Biochemist: The target is a polymerase nucleotidyl transferase domain-containing protein from Thermococcus.

Target sequence: MSPIERKELMEILREVRARLEAILGDNLVEVILFGSYARGDATEGSDVDVLLLLKRWPSEEELEAITRATDEYAIDRGIVISLIPYVEGPGMAEDPLIISVQREGIKV

Starting minibinder sequence: MEELKERAKELARELANKHPSLKFAPFTFEGEEYIVVIMKDGKYELHLTKPDGTFVFAAEFEPQ

Folding the sequences together gives this model.
């Protein structure tokens, strides 16, 4: 009924981060929760928005692994986690997404 | 720029409708590679970047 609580969500995200570290190695700069769950205004239907800050765009195999990394949480707990890859680069400070993440994001 | 925005919105609508858990896709337009990312934060938004991290633009879109 209610959205997952922050404390439980962070435990899940730490598990997800560990899987992503195994996939991406040193390409993974940071994992950042943002959006409604970071602000505290999530509703029952809200996705969990997670930024994956990367050094380089992932290979095809890495992309596939990223898109599957959270499947079990959707199946077992009904929690949709949206992992959004983002490469560090020119003009990122001007991207409204990055501004929002800097303002409200929570490092995992 | 107007054609690029329309292609990005078209792809964003496809992602929103066909792939509820997949929030990004690469595509090529006029020989350049781009990445569209979508999210919903009260409204549907798209963000267009290049693989090197270059920010191009952001816009709202309608999923239908």

All structures and binding effects here come from computation, not measurement.

Is p.Met39Gln in the binder expected to enhance or reduce affinity?

Structural biologist: It is expected to enhance it. Met39, on the binder's second strand, rests against target Phe34, Ile84 and Leu97, whereas glutamine keeps only Phe34. Glutamine is similar in length but polar, and the lost hydrophobic contacts do not explain the gain. This mutant becomes the baseline.

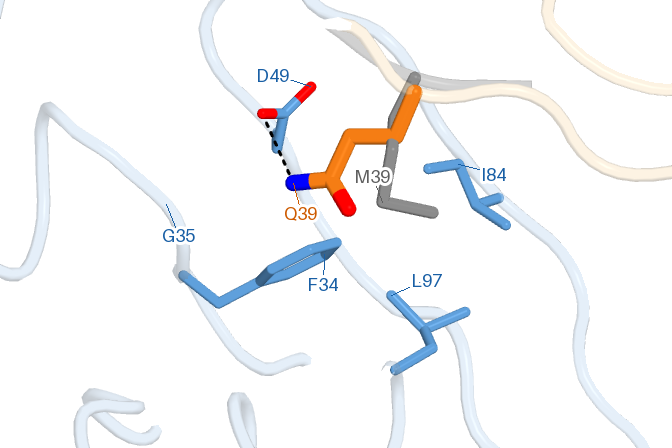
Binder p.Met39Gln, with the old side chain gray, the new one orange, and target residues including Phe34, Ile84 and Leu97 blue. In every panel, a dashed line is a polar contact in that particular model; the description keeps to bonds found in a majority of the models.

Biochemist: True or false: the p.Phe55Tyr mutant is predicted to bind less tightly than the baseline.

Structural biologist: True, far less tightly. Binder Phe55 sits in a loop, forms a backbone-to-backbone hydrogen bond with target Pro90 and lies against target Gly91, Glu94 and Asp95. Tyrosine adds only a hydroxyl, yet the mutant cannot be placed reliably on the target, so the cause is unclear. Phe55 stays.

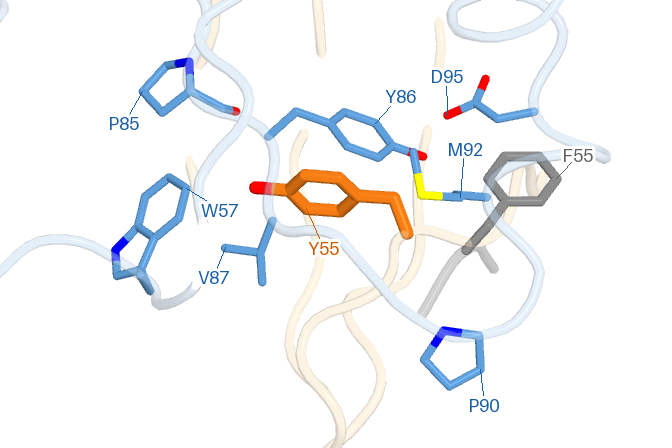
Binder p.Phe55Tyr overlaid on the baseline's pose, with target Tyr86, Pro90 and Asp95.

Biochemist: Does p.Val37Tyr weaken or strengthen the binder's modelled grip?

Structural biologist: It weakens it greatly. Val37, on the binder's second strand, makes a hydrophobic contact with target Ile84. With tyrosine, no dependable bound arrangement emerges. The larger ring may not fit among this baseline's side chains, and valine is retained.

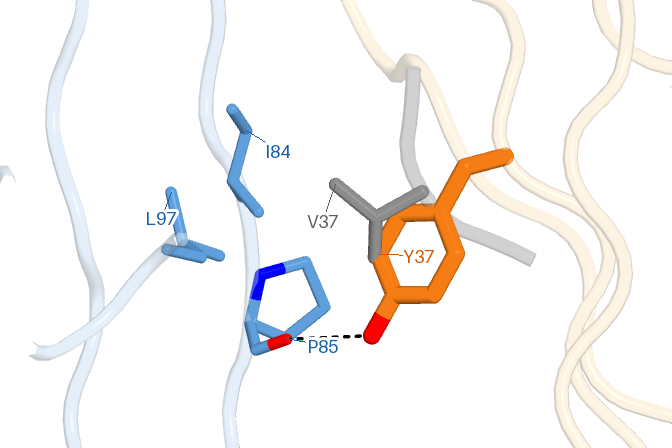
Binder p.Val37Tyr with target Ile84, Pro85 and Leu97.

Biochemist: Is predicted binding better after p.Phe55Trp, or not?

Structural biologist: No, it is much worse. Phenylalanine lies along the target's Pro90 to Asp95 stretch, but the tryptophan mutant's position is too uncertain to assign contacts. Its double ring may be hard to accommodate. The baseline stands.

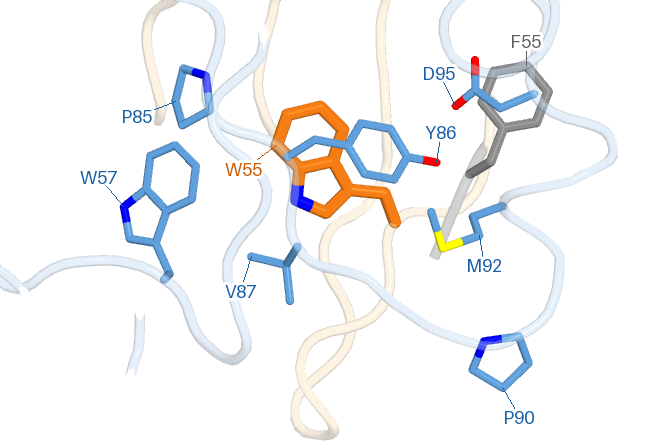
Binder p.Phe55Trp with target residues including Tyr86, Pro90 and Asp95.

Biochemist: Rate p.Gln39Lys as positive, negative or null for predicted affinity.

Structural biologist: Strongly negative, most likely. Binder Gln39 touches target Phe34, while the lysine mutant has no convincing docked position. A full positive charge may be costly beside that nonpolar ring, where neutral methionine and glutamine are accepted. Gln39 stays.

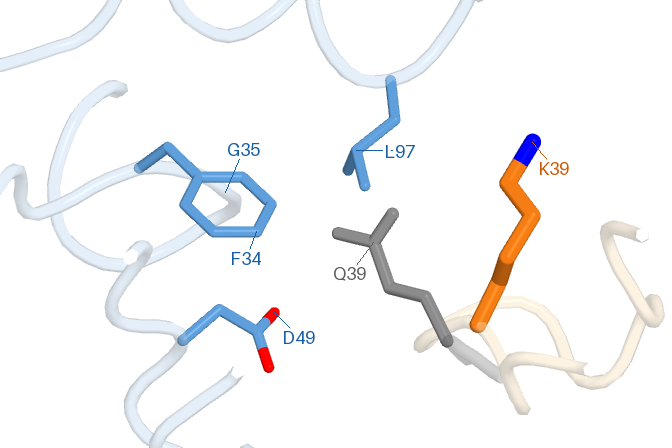
Binder p.Gln39Lys overlaid on the baseline's pose, with target Phe34, Asp49 and Leu97.

Biochemist: Is p.His47Ser expected to be affinity-enhancing or affinity-reducing?

Structural biologist: Expected to be greatly enhancing. His47, on the binder's third strand, hydrogen-bonds to target Asp95 and presses against Asp95, Pro96 and Leu97. Serine keeps the hydrogen bond and gives up the packing.

Elsewhere, binder Ser21 gains a backbone hydrogen bond with target Ser82, binder Lys23 trades its contact with Ser82 for a salt bridge to target Asp49, and binder Val37 reaches target Leu97. Removing the ring may let the binder settle more favorably. This is the new baseline.

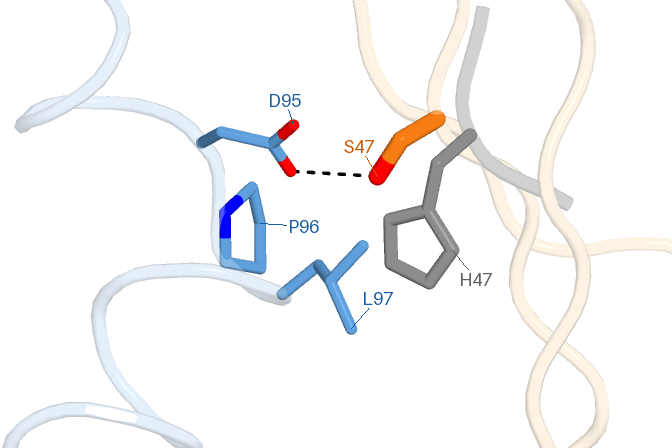
Binder p.His47Ser with target Asp95, Pro96 and Leu97.

Biochemist: True or false: p.Ser21Ala loosens predicted binding.

Structural biologist: False; it is roughly equal. This binder loop residue keeps its backbone hydrogen bond with target Ser82 as alanine, which suggests that the hydroxyl adds little in this baseline. Serine remains.

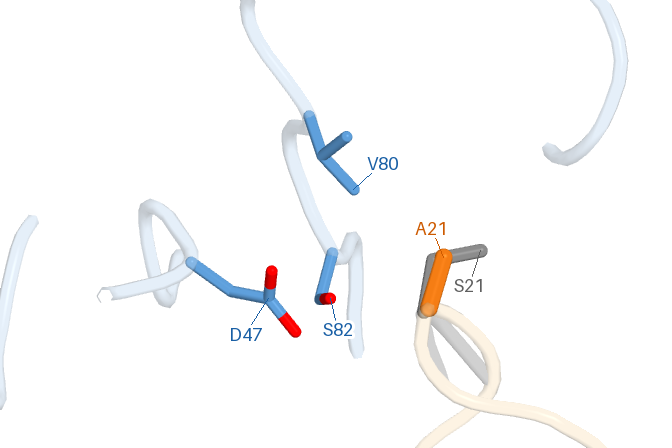
Binder p.Ser21Ala with target Asp47, Val80 and Ser82.

Biochemist: With binder Ser47 in place, does p.Phe55Tyr weaken or strengthen the modelled grip?

Structural biologist: Neither, it is essentially unchanged. Both residues make the backbone bond to target Pro90 and lie against Gly91, Glu94, Asp95 and Pro96. The earlier penalty therefore seems to depend on the surroundings, with the hydroxyl tolerated once binder residue 47 is small. Phe55 is kept.

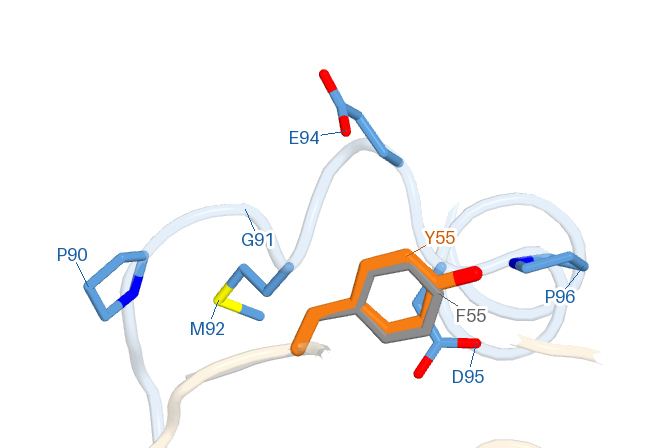
Binder p.Phe55Tyr with target Pro90, Gly91, Glu94, Asp95 and Pro96.

Biochemist: Is computed binding better after p.Ala58His, or not?

Structural biologist: Not better; about the same. Ala58, on the binder's fourth strand, touches target Pro96, and so does histidine, although binder Phe55 loses its backbone bond to target Pro90. A methyl group appears sufficient here, and alanine stays.

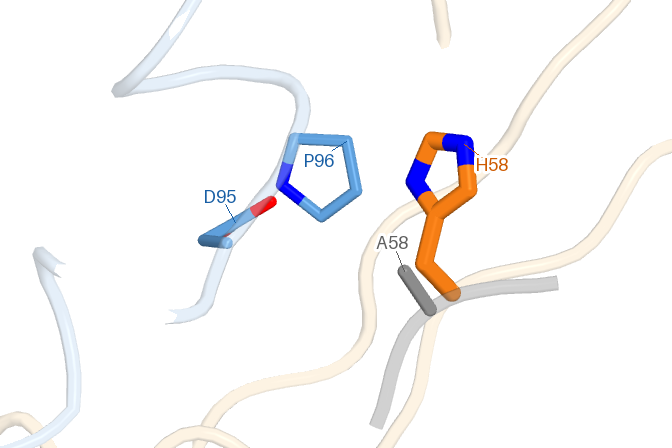
Binder p.Ala58His with target Asp95 and Pro96.

Biochemist: Is p.Asp41His positive, negative or null for predicted affinity?

Structural biologist: Null, most likely. Asp41, in a binder loop, forms a salt bridge with target Arg39, whereas histidine only grazes target Arg39 and Glu104. That charge pair apparently contributes little overall. The mutation is not carried forward.

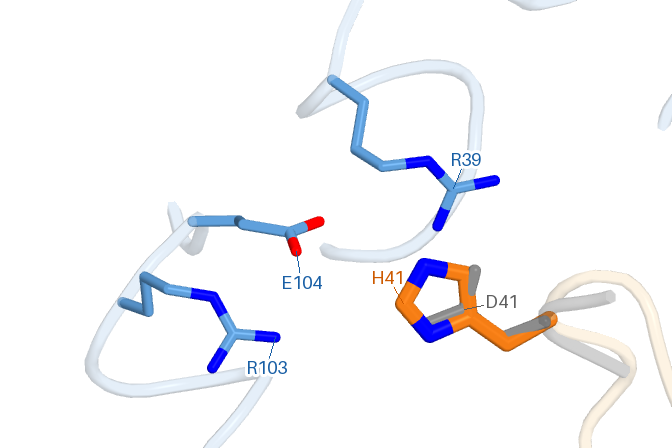
Binder p.Asp41His with target Arg39, Arg103 and Glu104.

Biochemist: Should p.Ile35Tyr be expected to raise or lower affinity?

Structural biologist: To lower it sharply. Ile35, on the binder's second strand, leans on target Trp57. Tyrosine keeps that contact and adds a hydrogen bond to it. However, binder Ser21 loses its bond to target Ser82, binder Lys23 leaves target Asp49 to rest on Ser82, and binder Val37 loses target Leu97.

Those are the contacts gained with p.His47Ser, so the larger side chain may push the binder out of that seating. Ile35 stays.

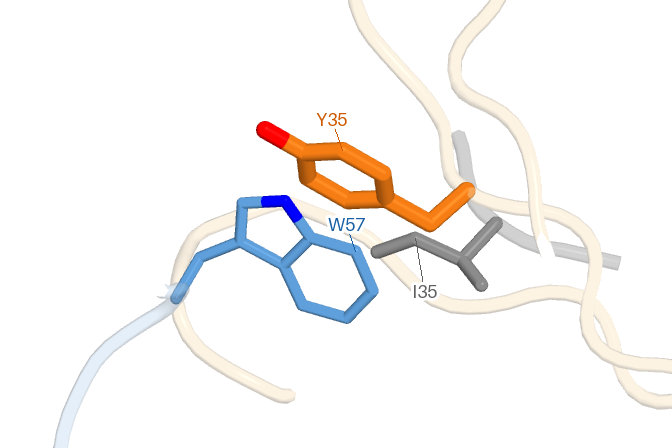
Binder p.Ile35Tyr with target Trp57.

Biochemist: True or false: the p.Asp52Asn mutant is modelled to bind less tightly than the baseline.

Structural biologist: False; they are about level. Asp52, in a binder loop, only brushes target Val87 through Pro90, and asparagine brushes Val87 and Glu88. Binder Lys23 gains a hydrogen bond to target Ser82 without evident benefit. The negative charge seems unimportant at this fringe, and the baseline is unchanged.

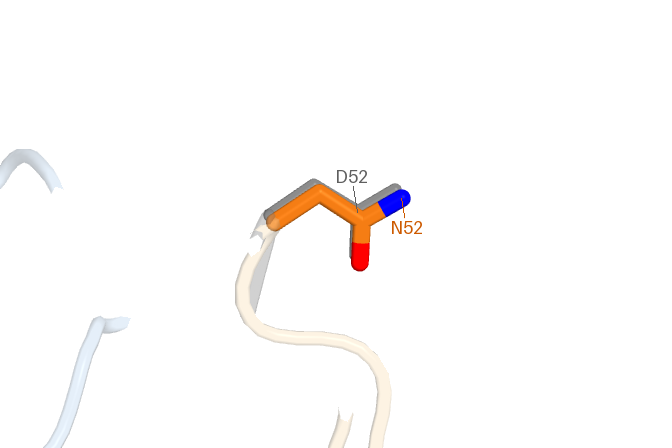
Binder p.Asp52Asn, with no target residue near enough to draw.

Biochemist: Does p.Val37Trp weaken or strengthen the predicted hold on the target?

Structural biologist: It weakens it severely. Tryptophan touches target Ile84 and Leu97 just as valine does, while binder Phe24 loses its contact with target Leu63. The bulky indole finds no new partner and may displace a neighboring part of the interface. Valine remains.

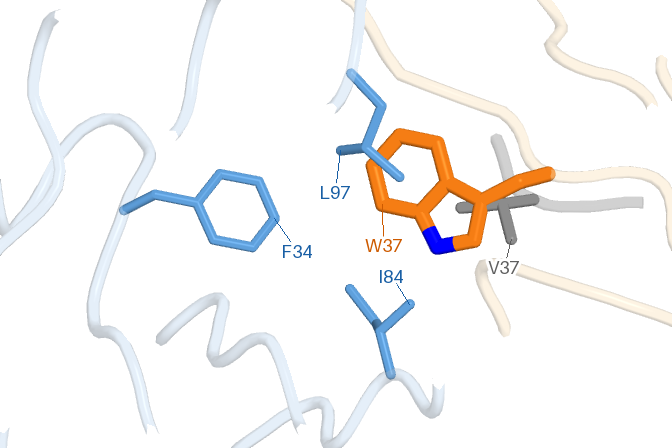
Binder p.Val37Trp with target Phe34, Ile84 and Leu97.

Biochemist: Does p.Ile35Arg improve predicted binding, or not?

Structural biologist: No, it makes it far worse. Arginine still lies against target Trp57, but the losses match those of p.Ile35Tyr: binder Ser21, Lys23 and Val37 part from target Ser82, Asp49 and Leu97, respectively, and Lys23 returns to Ser82. The same disruption from such different side chains points to size or shape more than charge. Isoleucine is retained.

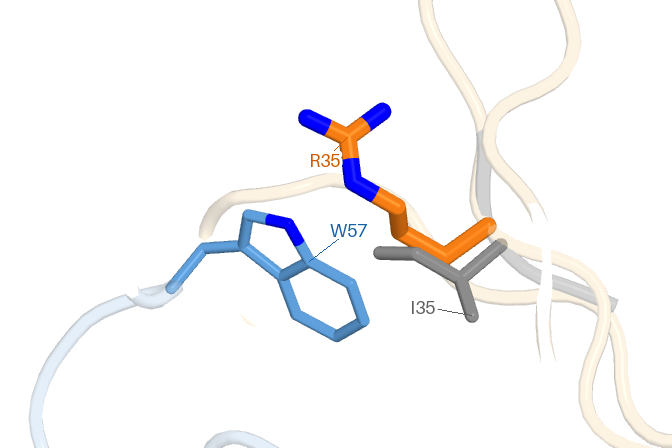
Binder p.Ile35Arg with target Trp57.

Biochemist: Rate p.Val37Tyr on the present baseline as positive, negative or null for computed affinity.

Structural biologist: Strongly positive, most likely. Tyrosine keeps valine's contacts with target Ile84 and Leu97, extends to Pro85 and Tyr86, and hydrogen-bonds to the Pro85 backbone. Binder Ser21 also gains a hydrogen bond to target Asp47, while binder Asp41 loses its salt bridge to target Arg39.

A single ring tipped with a hydroxyl seems to suit this hydrophobic patch and its backbone edge better than tryptophan does. The same mutation is very unfavorable alongside binder His47, and residue 47 is the only difference, so serine plausibly makes room for the ring. This mutant becomes the baseline.

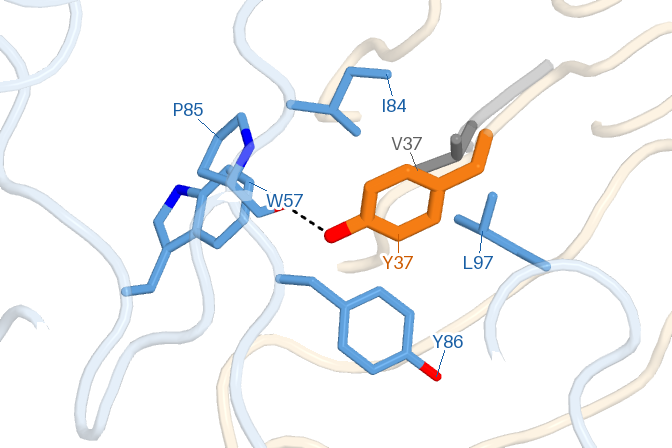
Binder p.Val37Tyr with target Ile84, Pro85, Tyr86 and Leu97.

Biochemist: Is p.Leu22Gln expected to enhance or reduce affinity?

Structural biologist: Expected to do neither. This binder loop position has no persistent contact with the target as either leucine or glutamine, which fits its tolerance of a polar replacement. Leu22 stays.

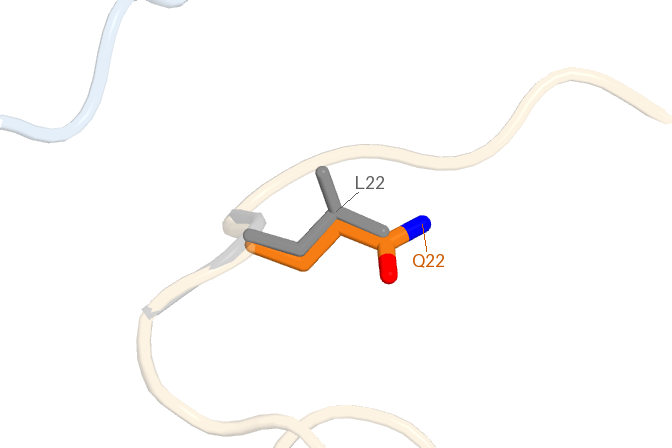
Binder p.Leu22Gln, with no target residue within drawing range.

Biochemist: True or false: the p.Ala16Lys mutant is predicted to bind less tightly.

Structural biologist: True. Position 16 is in the binder's first helix, and neither side chain steadily touches the target, so contacts offer no explanation. A long, charged residue might disturb the binder's own packing. Alanine is kept.

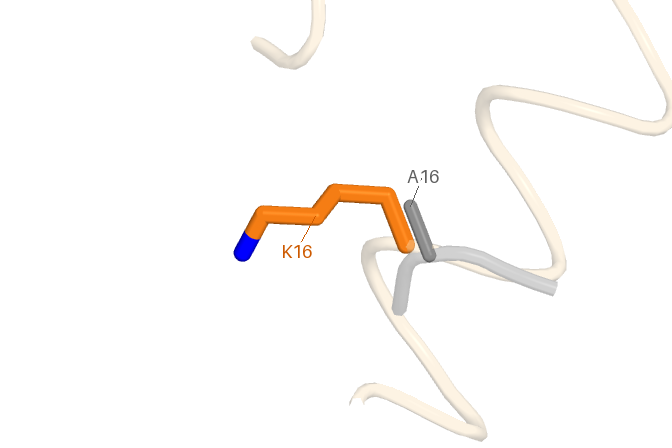
Binder p.Ala16Lys, with no target residue close enough to show.

Biochemist: Does p.His19Asn weaken or strengthen the computed grip?

Structural biologist: It weakens it. Neither histidine nor asparagine makes a lasting target contact from this binder loop, leaving the loss unexplained. Histidine may help shape the stretch leading to binder Ser21 and Lys23. The baseline stands.

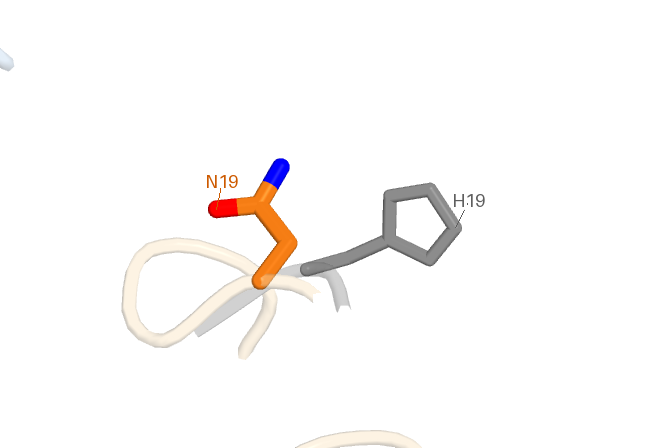
Binder p.His19Asn, with no target residue near enough to appear.

Biochemist: Which design is best overall?

Structural biologist: The one carrying p.Val37Tyr + p.Gln39 from the first mutant + p.His47Ser, or relative to the start, p.Val37Tyr + p.Met39Gln + p.His47Ser. It is predicted to bind far better than the starting design, and its interface is modelled with confidence.

Final sequence: MEELKERAKELARELANKHPSLKFAPFTFEGEEYIVYIQKDGKYELSLTKPDGTFVFAAEFEPQ

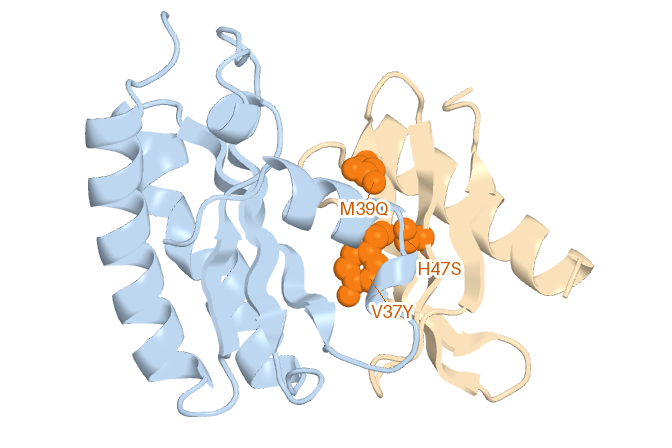
The whole final complex, with the target pale blue, the binder pale orange and side chains that differ from the start as orange spheres.

Biochemist: What does this target want from a binder?

Structural biologist: The predictions favor a largely hydrophobic center with well-placed hydrogen bonds. Binder Tyr37 covers target Ile84, Pro85, Tyr86 and Leu97 and bonds to the Pro85 backbone. It helps when paired with small, polar binder Ser47, which bonds to target Asp95. At binder position 39, now against target Leu97, neutral glutamine is preferred to methionine or lysine.

Around that center, binder Ile35 offers a compact, branched side chain to target Trp57, and binder Phe55 lays its ring along the target's Gly91 to Pro96 stretch while bonding to the Pro90 backbone. Binder Phe24 meets target Trp57, Leu63, Ile84 and Pro85, and binder Lys23 pairs with acidic target Asp47 and Asp49, though no mutant tests either position. Binder Ser21 adds hydrogen bonds to target Asp47 and Ser82.

The predictions disfavor tyrosine or arginine at binder position 35, tryptophan at 37, lysine at 39, and larger side chains at 37 or 55 while His47 remains. Binder positions 22, 41, 52 and 58 tolerate the replacements tried, but Ala16 and His19 are better kept, even without steady target contact.